# Reading a Nanobody Interface on a DUF5348 Domain-Containing Protein

The target is a DUF5348 domain-containing protein from Bacillaceae.

Target sequence: MGDLLSLLTEYRHRQVVVNFYEEDELVARDGFFFDGIERSDGLLSFIKDGRIRWSIRLDDYPSYEIVHDFPRRYRFYGQHRAVELYFPS

Starting nanobody, the first parent, numbered sequentially from its first residue: QVKLEESGGGLVQAGGSLRLSCAASERASRILAMAWFRQAPGAEREFVAVIYTFDGFTYYADSVKGRFTISRDNAKVTVYLQMNNLKREDTAVYFCAVEKAVRRNGLLKLPLYWGQGTQVTVSS

Structure prediction before any mutation:
């Protein structure tokens, strides 16, 4: 987890695209900018202007992958859901 | 299991164009994304382009932006790669790939399934 946090922090001030998967479908997409990342109390939180813009509860996603084949993609895997962070630039 | 059939490869002069096609089997109704990768001799396989079935969003490797276009047939599980202004460094085996959700060890996973590849050779 520490290596992932360091990697994601390098994308500060860039757009992140978030893909949401449920069961066998991609069900939603979001996008935002952030200037910081915090890990506290089981949450990984993306911060913009001193406020939490988006967060993920790590206990709900017990596995993660730094995607080798698709560059700039980072995936969190849960039981029936997955979340992918993608950095277009 | 997904079966992928690629076509459209061949020999082309630098500056020329080719269009690759890849058809997935009808049993692949839960395809999340379709993509192209390539592998030149002695190199690692590299990402080229992806299109998502959810909303048609596309993403490209920097080396092909503005020259290559990925698209799909709305009625079929078929993906295309239009390759324009081809260069010698585009010479490679091009692989079609599809992304499907599967469940492994109680977790959702998003593996890729691969075609056999089609050769593209760009001559000077």
């Amino acid at each position: 987890m520490g290596d992932l946090l360091s990697l994601l922090t390098e994308y500060r001030h860039r757009q992140v695209v978030v893909n949401f998967y449920e069961e066998d479908e991609l069900v939603a997409r979001d996008g935002f900018f952030f200037d910081g990342i915090e890990r506290s109390d089981g949450l990984l939180s993306f911060i913009k202007d001193g406020r939490i813009r988006w967060s993920i509860r790590l206990d709900d996603y017990p596995s993660y992958e730094i995607v080798h084949d698709f560059p700039r993609r980072y995936r969190f895997y849960g039981q029936h859901r997955a979340v992918e962070l993608y950095f277009p630039s | 299991q997904v079966k992928l059939e690629e076509s459209g490869g061949g020999l082309v002069q630098a500056g020329g164009s080719l269009r690759l096609s890849c058809a997935a089997s009808e049993r692949a109704s839960r395809i999340l994304a379709m993509a192209w990768f390539r592998q030149a001799p002695g190199a690692e396989r590299e990402f080229v382009a992806v299109i998502y079935t959810f909303d048609g969003f596309t993403y490209y490797a920097d080396s092909v932006k503005g020259r290559f276009t990925i698209s799909r047939d709305n009625a079929k599980v078929t993906v295309y790669l239009q390759m324009n202004n081809l260069k010698r460094e585009d010479t490679a085996v091009y692989f079609c790939a599809v992304e499907k959700a599967v469940r492994r060890n109680g977790l959702l996973k998003l593996p890729l399934y691969w075609g056999q590849g089609t050769q593209v050779t760009v001559s000077s």

Every structure and every effect on binding described here is computed, not measured, and however plausible it looks, it remains a prediction.

## Serine in place of Gly106, lysine in place of Leu108

What happens when the parent takes serine in place of Gly106 and lysine in place of Leu108, both in the binding loop CDR3? Predicted affinity decreases sharply, so the parent stays as it is. In the parent, Gly106 only grazes the target's Gln79, while Leu108 packs against Glu23, His80 and Arg81 and shares a backbone-to-backbone hydrogen bond with Gly78. The model finds no reliable placement for the new side chains. A likely factor is charge: lysine brings a positive group towards the target's Arg81, where leucine was neutral and greasy.

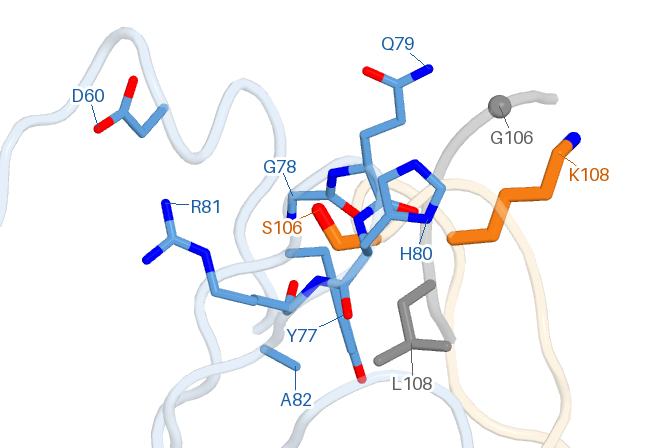
Lysine in place of Leu108 and serine in place of Gly106, laid onto the earlier pose near the target's Gln79, His80 and Arg81, with the old side chains gray, the new ones orange and the target's residues blue. Throughout, dashed lines are the polar contacts of just the one model drawn; the discussion ignores those that don't recur across predictions.

## Asparagine in place of Arg30, aspartate in place of Leu108

How does the parent respond to asparagine in place of Arg30, in CDR1, together with aspartate in place of Leu108? This pair is predicted to destabilize the complex strongly, and neither substitution is kept. Arg30 forms a salt bridge with the target's Asp24, which neutral asparagine cannot do. Aspartate, for its part, would put a negative charge near the target's Glu23. Those charge changes may both matter, but the modelled pose is too uncertain to read new contacts, and the pair does not separate their effects.

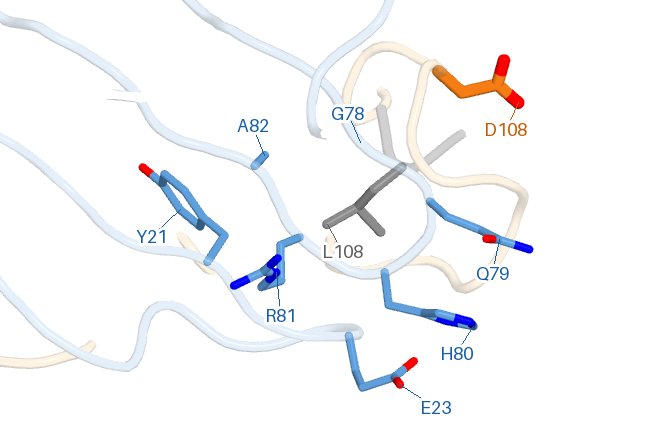
Aspartate in place of Leu108, laid onto the earlier pose near the target's Glu23, Gly78, His80 and Arg81.

## Tryptophan in place of Leu110

Leu110, in CDR3, packs on the target's Tyr21, Arg75 and Tyr77. Can tryptophan take its place? Predicted affinity drops by a wide margin, and the parent keeps its leucine. Besides that packing, residue 110 uses its own backbone for a hydrogen bond to Arg75. With tryptophan, no dependable arrangement emerges. Since this is a lone substitution, the predicted loss belongs to it, and the sheer size of tryptophan is a plausible reason.

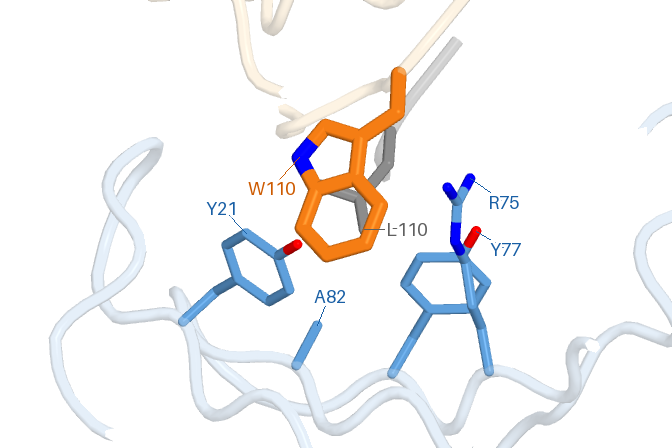
Tryptophan in place of Leu110, with the target's Tyr21, Arg75, Tyr77 and Ala82.

## Leucine in place of Phe54, valine in place of Leu108

Do two smaller greasy side chains serve as well: leucine in place of Phe54, in CDR2, and valine in place of Leu108? The predicted answer is a large decrease in affinity, so the parent is unchanged. Phe54 packs on the target's Leu26, Val27 and Ala28, and Leu108 covers Glu23, His80 and Arg81. Both replacements stay hydrophobic but shrink, so lost contact surface may contribute. The variant's contacts cannot be read with confidence, and either substitution could be responsible.

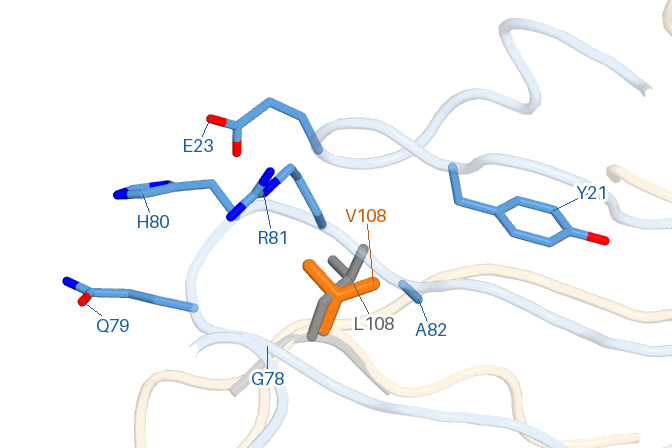
Valine in place of Leu108, with the target's Glu23, Gly78, His80 and Arg81.

## Lysine in place of Arg103

One positive side chain for another: what does lysine in place of Arg103, in CDR3, do to the parent? Predicted affinity increases, and this candidate becomes the new parent. Yet the contact list gets shorter. Arginine makes a salt bridge with the target's Glu23 and hydrogen bonds to His80 and to the backbone of Gln79; lysine retains only the Gln79 bond. Elsewhere, the binder's Tyr52 loses a hydrogen bond to Glu84. The contacts do not explain the gain.

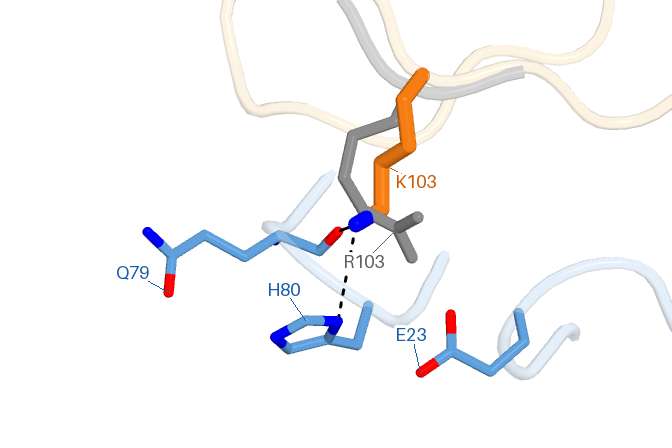
Lysine in place of Arg103, with the target's Glu23, Gln79 and His80.

## Phenylalanine in place of Leu32, proline in place of Lys103

Where does predicted affinity go if the parent receives phenylalanine in place of Leu32, in CDR1, and proline in place of Lys103? Far down, and the parent is retained. Leu32 packs on the target's Tyr21, Glu25 and Leu26, while Lys103 reaches the backbone of Gln79 with a hydrogen bond. Proline's side chain cannot form such a bond, which may be part of the problem. The larger ring at position 32 could also contribute; with no trustworthy pose, the two effects stay tangled.

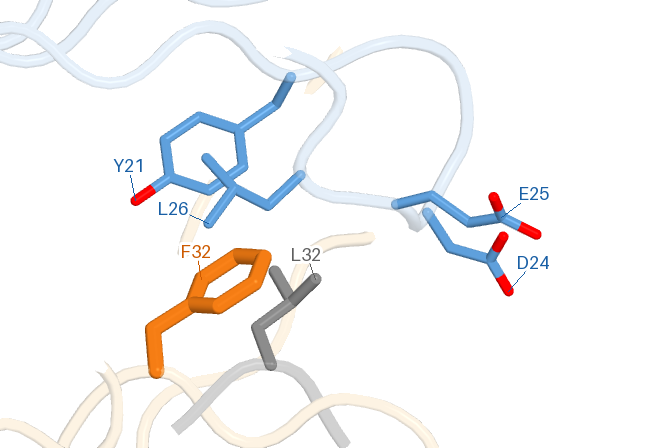
Phenylalanine in place of Leu32, with the target's Tyr21, Asp24, Glu25 and Leu26.

## Methionine in place of Leu110, lysine in place of Leu112

Consider two CDR3 neighbors: what follows from methionine in place of Leu110 and lysine in place of Leu112? The pair is predicted to destabilize the complex severely, so it goes no further. Leu110 sits against the target's Tyr21, Arg75 and Tyr77, and Leu112 against Phe70. Methionine is still hydrophobic, whereas lysine sets a charge beside an aromatic ring and near the target's arginines, a probable weakness. Still, the modelled contacts are unsettled, and the fault cannot be assigned to one substitution.

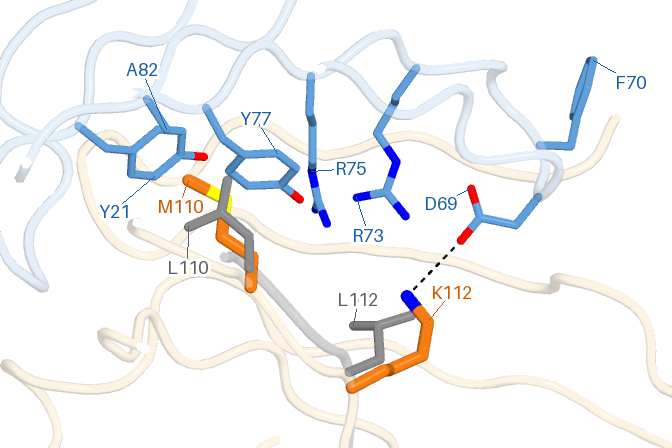
Methionine in place of Leu110 and lysine in place of Leu112, with the target's Tyr21, Phe70, Arg75 and Tyr77.

## Threonine in place of Leu108

If Leu108 alone changes, with threonine in its place, is the parent better or worse off? Much worse off, by prediction, and leucine stays. Here the pose can be read. Threonine keeps the backbone-to-backbone hydrogen bond with the target's Gly78 and adds a side-chain hydrogen bond to the backbone of Gln79, but the packing on Glu23, His80 and Arg81 disappears, as does Lys103's bond to Gln79. The result suggests that the added polar contact does not repay the lost hydrophobic packing.

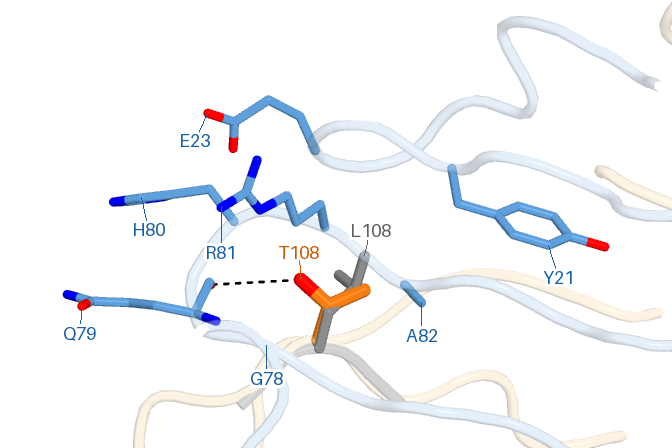
Threonine in place of Leu108, with the target's Glu23, Gly78, Gln79, His80 and Arg81.

## Tyrosine in place of Leu32, valine in place of Phe54

How does the parent fare with tyrosine in place of Leu32 and valine in place of Phe54? Predicted affinity falls steeply, leaving the parent in place. Leu32 and Phe54 both pack on the target's Leu26, from CDR1 and CDR2 respectively; Phe54 also covers Val27 and Ala28. One side chain grows and gains a polar group while the other shrinks, so the fit around Leu26 may suffer. That is only an inference, because the model offers no firm placement for either.

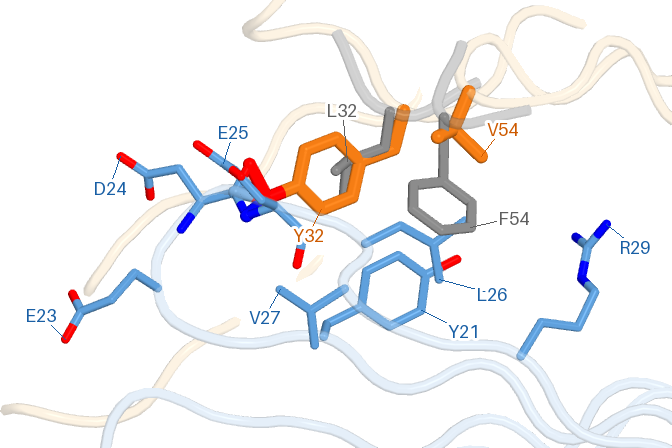
Tyrosine in place of Leu32 and valine in place of Phe54, with the target's Tyr21, Glu25, Leu26 and Val27.

## Asparagine in place of Leu32

And what if Leu32 changes alone, to asparagine? Predicted affinity decreases, though less drastically than in the paired candidates at this position, and the parent is kept. Asparagine still packs on the target's Tyr21 and Glu25. It exchanges packing on Leu26 for a hydrogen bond to that residue's backbone, and the binder's Glu99 gains a hydrogen bond to Tyr21. Even with these polar gains the prediction worsens, perhaps because a polar side chain suits hydrophobic Leu26 less well.

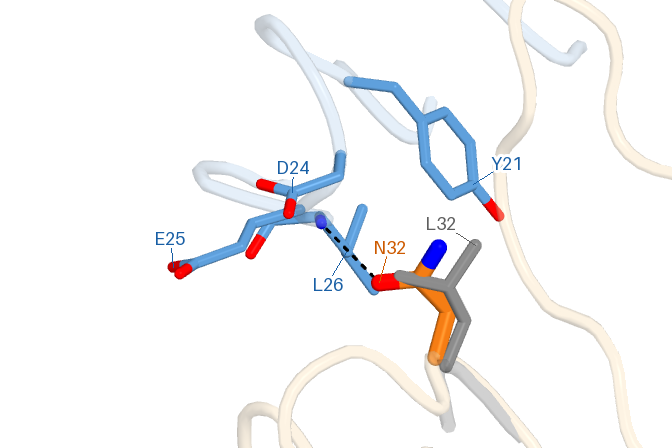
Asparagine in place of Leu32, with the target's Tyr21, Asp24, Glu25 and Leu26.

## Tryptophan in place of Val50, asparagine in place of Leu108

Val50, in CDR2, packs on the target's Phe70. What do tryptophan in its place and asparagine in place of Leu108 do together? They are predicted to destabilize the complex strongly, and the parent stands. Tryptophan packs on Arg73 instead of Phe70. Asparagine keeps the backbone bond with Gly78 but packs only on His80. Other binder residues shift too: Ala35 loses Phe70, Tyr52 its hydrogen bond to Arg73 and Trp114 its packing on Asp69, while Leu107 gains Tyr77. Reduced hydrophobic cover is a reasonable explanation, shared between the two substitutions.

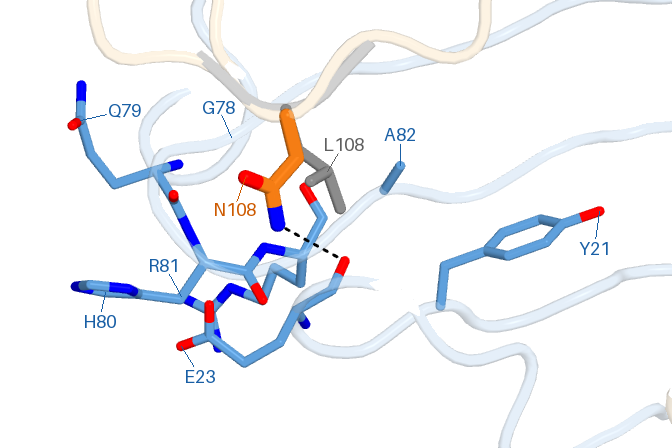
Asparagine in place of Leu108, with the target's Glu23, Gly78, His80 and Arg81.

## Arginine in place of Gly106, glutamate in place of Leu110

Can CDR3 accommodate two charges, arginine in place of Gly106 and glutamate in place of Leu110? Predicted affinity decreases greatly, and neither is adopted. Gly106 merely brushes the target's Gly78 and Gln79, but Leu110 packs on Tyr21, Arg75 and Tyr77. Glutamate might have been expected to attract Arg75, yet it would also set a charge where leucine meets two aromatic rings, which may cost more. No stable set of contacts supports a firmer reading, nor is either substitution isolated.

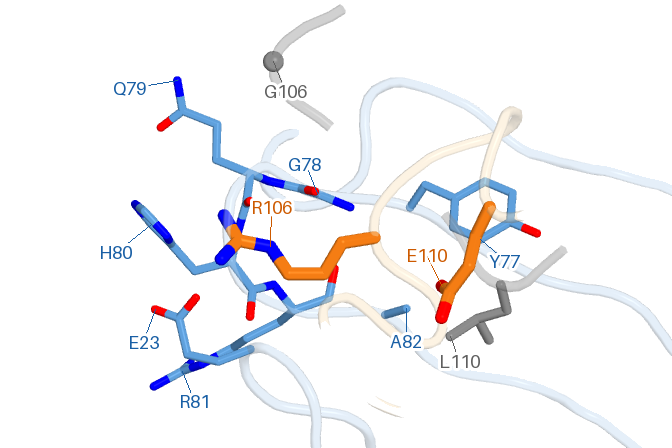
Glutamate in place of Leu110 and arginine in place of Gly106, laid onto the earlier pose near the target's Tyr77, Gly78 and Gln79.

## Serine in place of Tyr52, asparagine in place of Lys103

What becomes of the parent with serine in place of Tyr52, in CDR2, and asparagine in place of Lys103? The complex is predicted to be far less stable, so both original residues remain. Tyr52 packs on the target's Leu26 and hydrogen-bonds to Arg73; small serine has only a faint contact with Arg29. Asparagine likewise loses lysine's bond to the Gln79 backbone, leaving marginal contact with Glu23 and His80. New packing by Leu108 on Tyr21 and Leu112 on Asp69 does not compensate. Serine's small size probably contributes, though the pair hides its share.

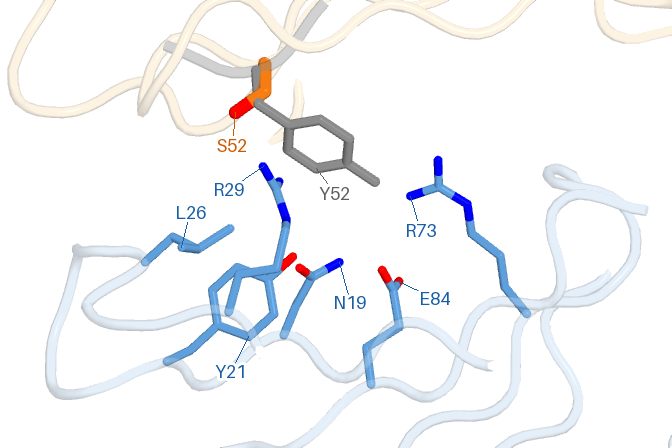
Serine in place of Tyr52, with the target's Leu26, Arg29, Arg73 and Glu84.

## Arginine in place of Phe54

Phe54 packs on a greasy stretch of the target. How does arginine perform in its place? Predicted affinity increases, and arginine joins Lys103 in the new parent. It still packs on the target's Leu26 and Val27, giving up Ala28, and its side chain adds hydrogen bonds to the backbones of Leu26 and Val27. Lys109 loses a hydrogen bond to Ser63. A fair inference is that arginine's long side chain allows packing and polar contact at once.

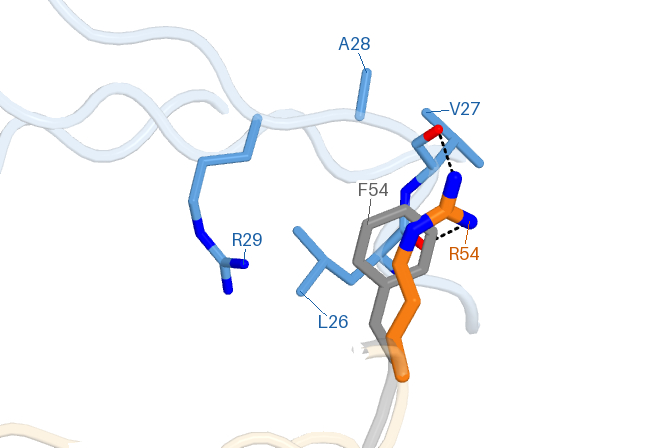
Arginine in place of Phe54, with the target's Leu26, Val27, Ala28 and Arg29.

## Tyrosine in place of Leu112

Does the parent gain or lose from tyrosine in place of Leu112? It loses: predicted affinity decreases, and leucine is retained. On paper the contacts improve. Tyrosine still packs on the target's Phe70 and adds a hydrogen bond to Arg75. Elsewhere, the binder's Arg45 gains a salt bridge with Asp69, Tyr52 a hydrogen bond to Glu84 and Lys109 one to Ser63. Nothing in this list accounts for the decline, a reminder that more contacts need not mean stronger predicted binding.

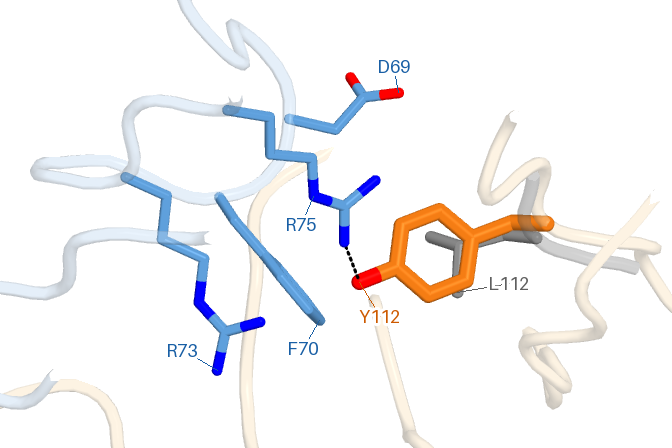
Tyrosine in place of Leu112, with the target's Asp69, Phe70, Arg73 and Arg75.

## Alanine in place of Thr58, isoleucine in place of Leu110

What changes with alanine in place of Thr58, in CDR2, and isoleucine in place of Leu110? The pair is predicted to stabilize the complex, and both enter the parent. Residue 58 has no lasting target contact before or after. Isoleucine, equally hydrophobic and similar in size, keeps leucine's packing on Tyr21, Arg75 and Tyr77 and the backbone's bond to Arg75. Elsewhere, Tyr52 gains hydrogen bonds to Asn19 and Glu84, and Tyr59 gains one to Arg73; Arg30 loses packing on Asp24, and Lys103 a bond to His80. The new tyrosine bonds may help, but which substitution deserves credit is unknown.

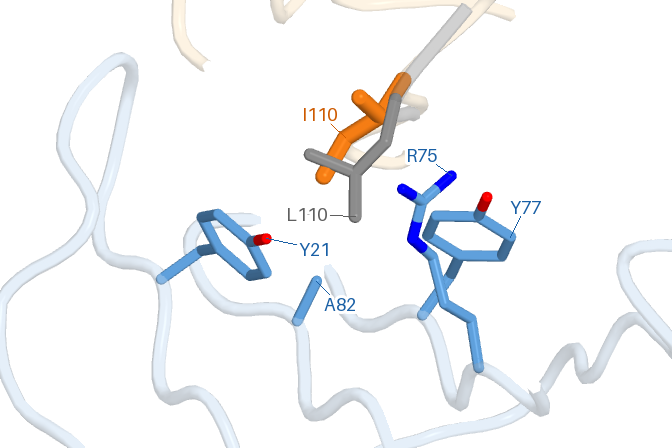
Isoleucine in place of Leu110, with the target's Tyr21, Arg75, Tyr77 and Ala82.

## Tryptophan in place of Asp55, glutamine in place of Leu107

Suppose tryptophan comes in place of Asp55, in CDR2, and glutamine in place of Leu107, in CDR3: what is the effect? A steep predicted loss of affinity, and the parent is not altered. Tryptophan packs on the target's Leu26, Ala28 and Arg29, but the salt bridge from Asp55 to Arg29 is gone. Glutamine trades packing on Pro62, Gly78 and Gln79 for Tyr77 and hydrogen bonds to Ser63 and the Tyr77 backbone. Arg54 also loses its contacts with Val27. Loss of the opposite-charge pairing may weigh heavily, though the two substitutions cannot be separated.

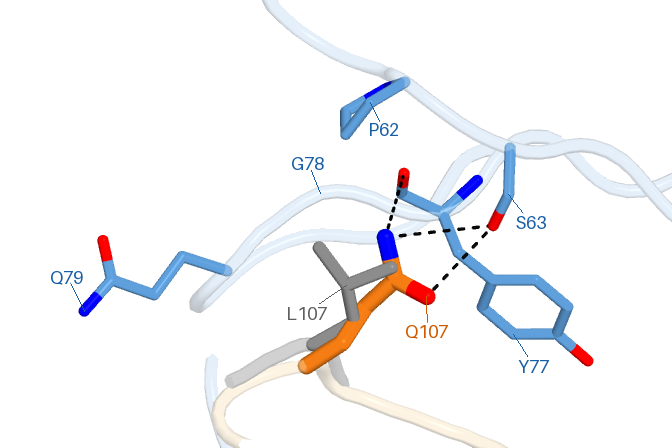
Glutamine in place of Leu107, with the target's Pro62, Ser63, Tyr77, Gly78 and Gln79.

## Serine in place of Phe57, methionine in place of Leu108

How well does the parent tolerate serine in place of Phe57, in CDR2, and methionine in place of Leu108? Poorly: predicted affinity decreases by a large margin, and the parent is kept. Phe57 packs on the target's Arg29, which serine scarcely reaches. Methionine preserves the backbone bond with Gly78 but moves its packing from Glu23 and His80 to Tyr21 and Ala82, keeping Arg81. Lys103 gains a bond to His80, while Tyr59 loses one to Arg73. Serine's small size may explain part of the loss, but the pair leaves the shares open.

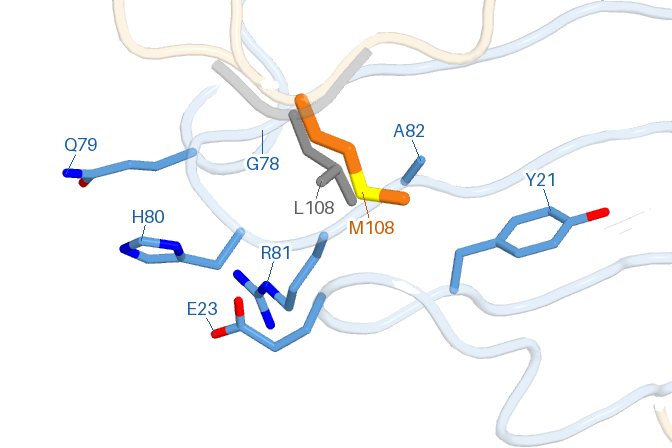
Methionine in place of Leu108, with the target's Tyr21, Glu23, His80, Arg81 and Ala82.

## The overall best design

The best design is the parent that carries lysine at 103, arginine at 54, alanine at 58 and isoleucine at 110. Its predicted affinity is far higher than that of the starting nanobody.

Final nanobody sequence: QVKLEESGGGLVQAGGSLRLSCAASERASRILAMAWFRQAPGAEREFVAVIYTRDGFAYYADSVKGRFTISRDNAKVTVYLQMNNLKREDTAVYFCAVEKAVKRNGLLKIPLYWGQGTQVTVSS

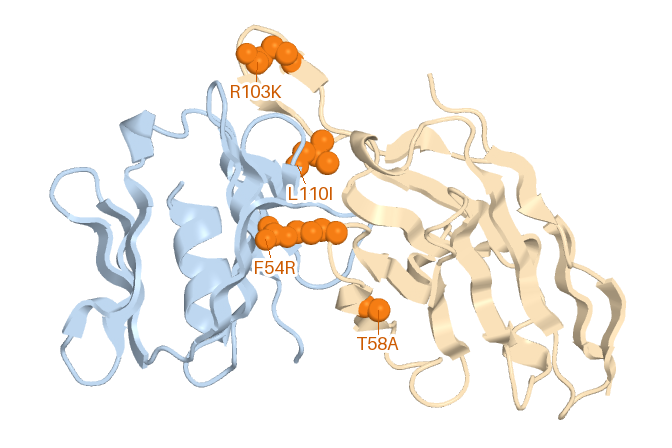
The whole final complex, with the target pale blue, the binder pale orange and the side chains that differ from the start shown as orange spheres.

## What this target wants from a binder

The predictions favor a hydrophobic CDR3 contact surface. Position 108 is the clearest case: leucine covers the target's Glu23, His80 and Arg81, and threonine alone costs much predicted affinity even with the backbone bond to Gly78 intact. Every other replacement there also fares badly, but always with a partner. At 110, a mid-sized aliphatic residue suits the site beside Tyr21, Arg75 and Tyr77; tryptophan is best avoided, while the cases against methionine and glutamate are less certain because each came in a pair. At 112, leucine against Phe70 is favored over tyrosine, for reasons the contacts do not reveal.

Around the target's Leu26, leucine at 32 is preferred to asparagine, and arginine at 54 to phenylalanine, combining packing with bonds to the target's backbone. Lysine is favored over arginine at 103, although its advantage is unexplained. Tyr52, Asp55 and Phe57 look worth keeping for their contacts with Arg73, Arg29 and neighboring residues, but they were changed only alongside other residues, so that advice is tentative. Above all, the predictions favor keeping well-packed hydrophobic residues over trading them for extra hydrogen bonds, and they caution against judging a design by its number of contacts.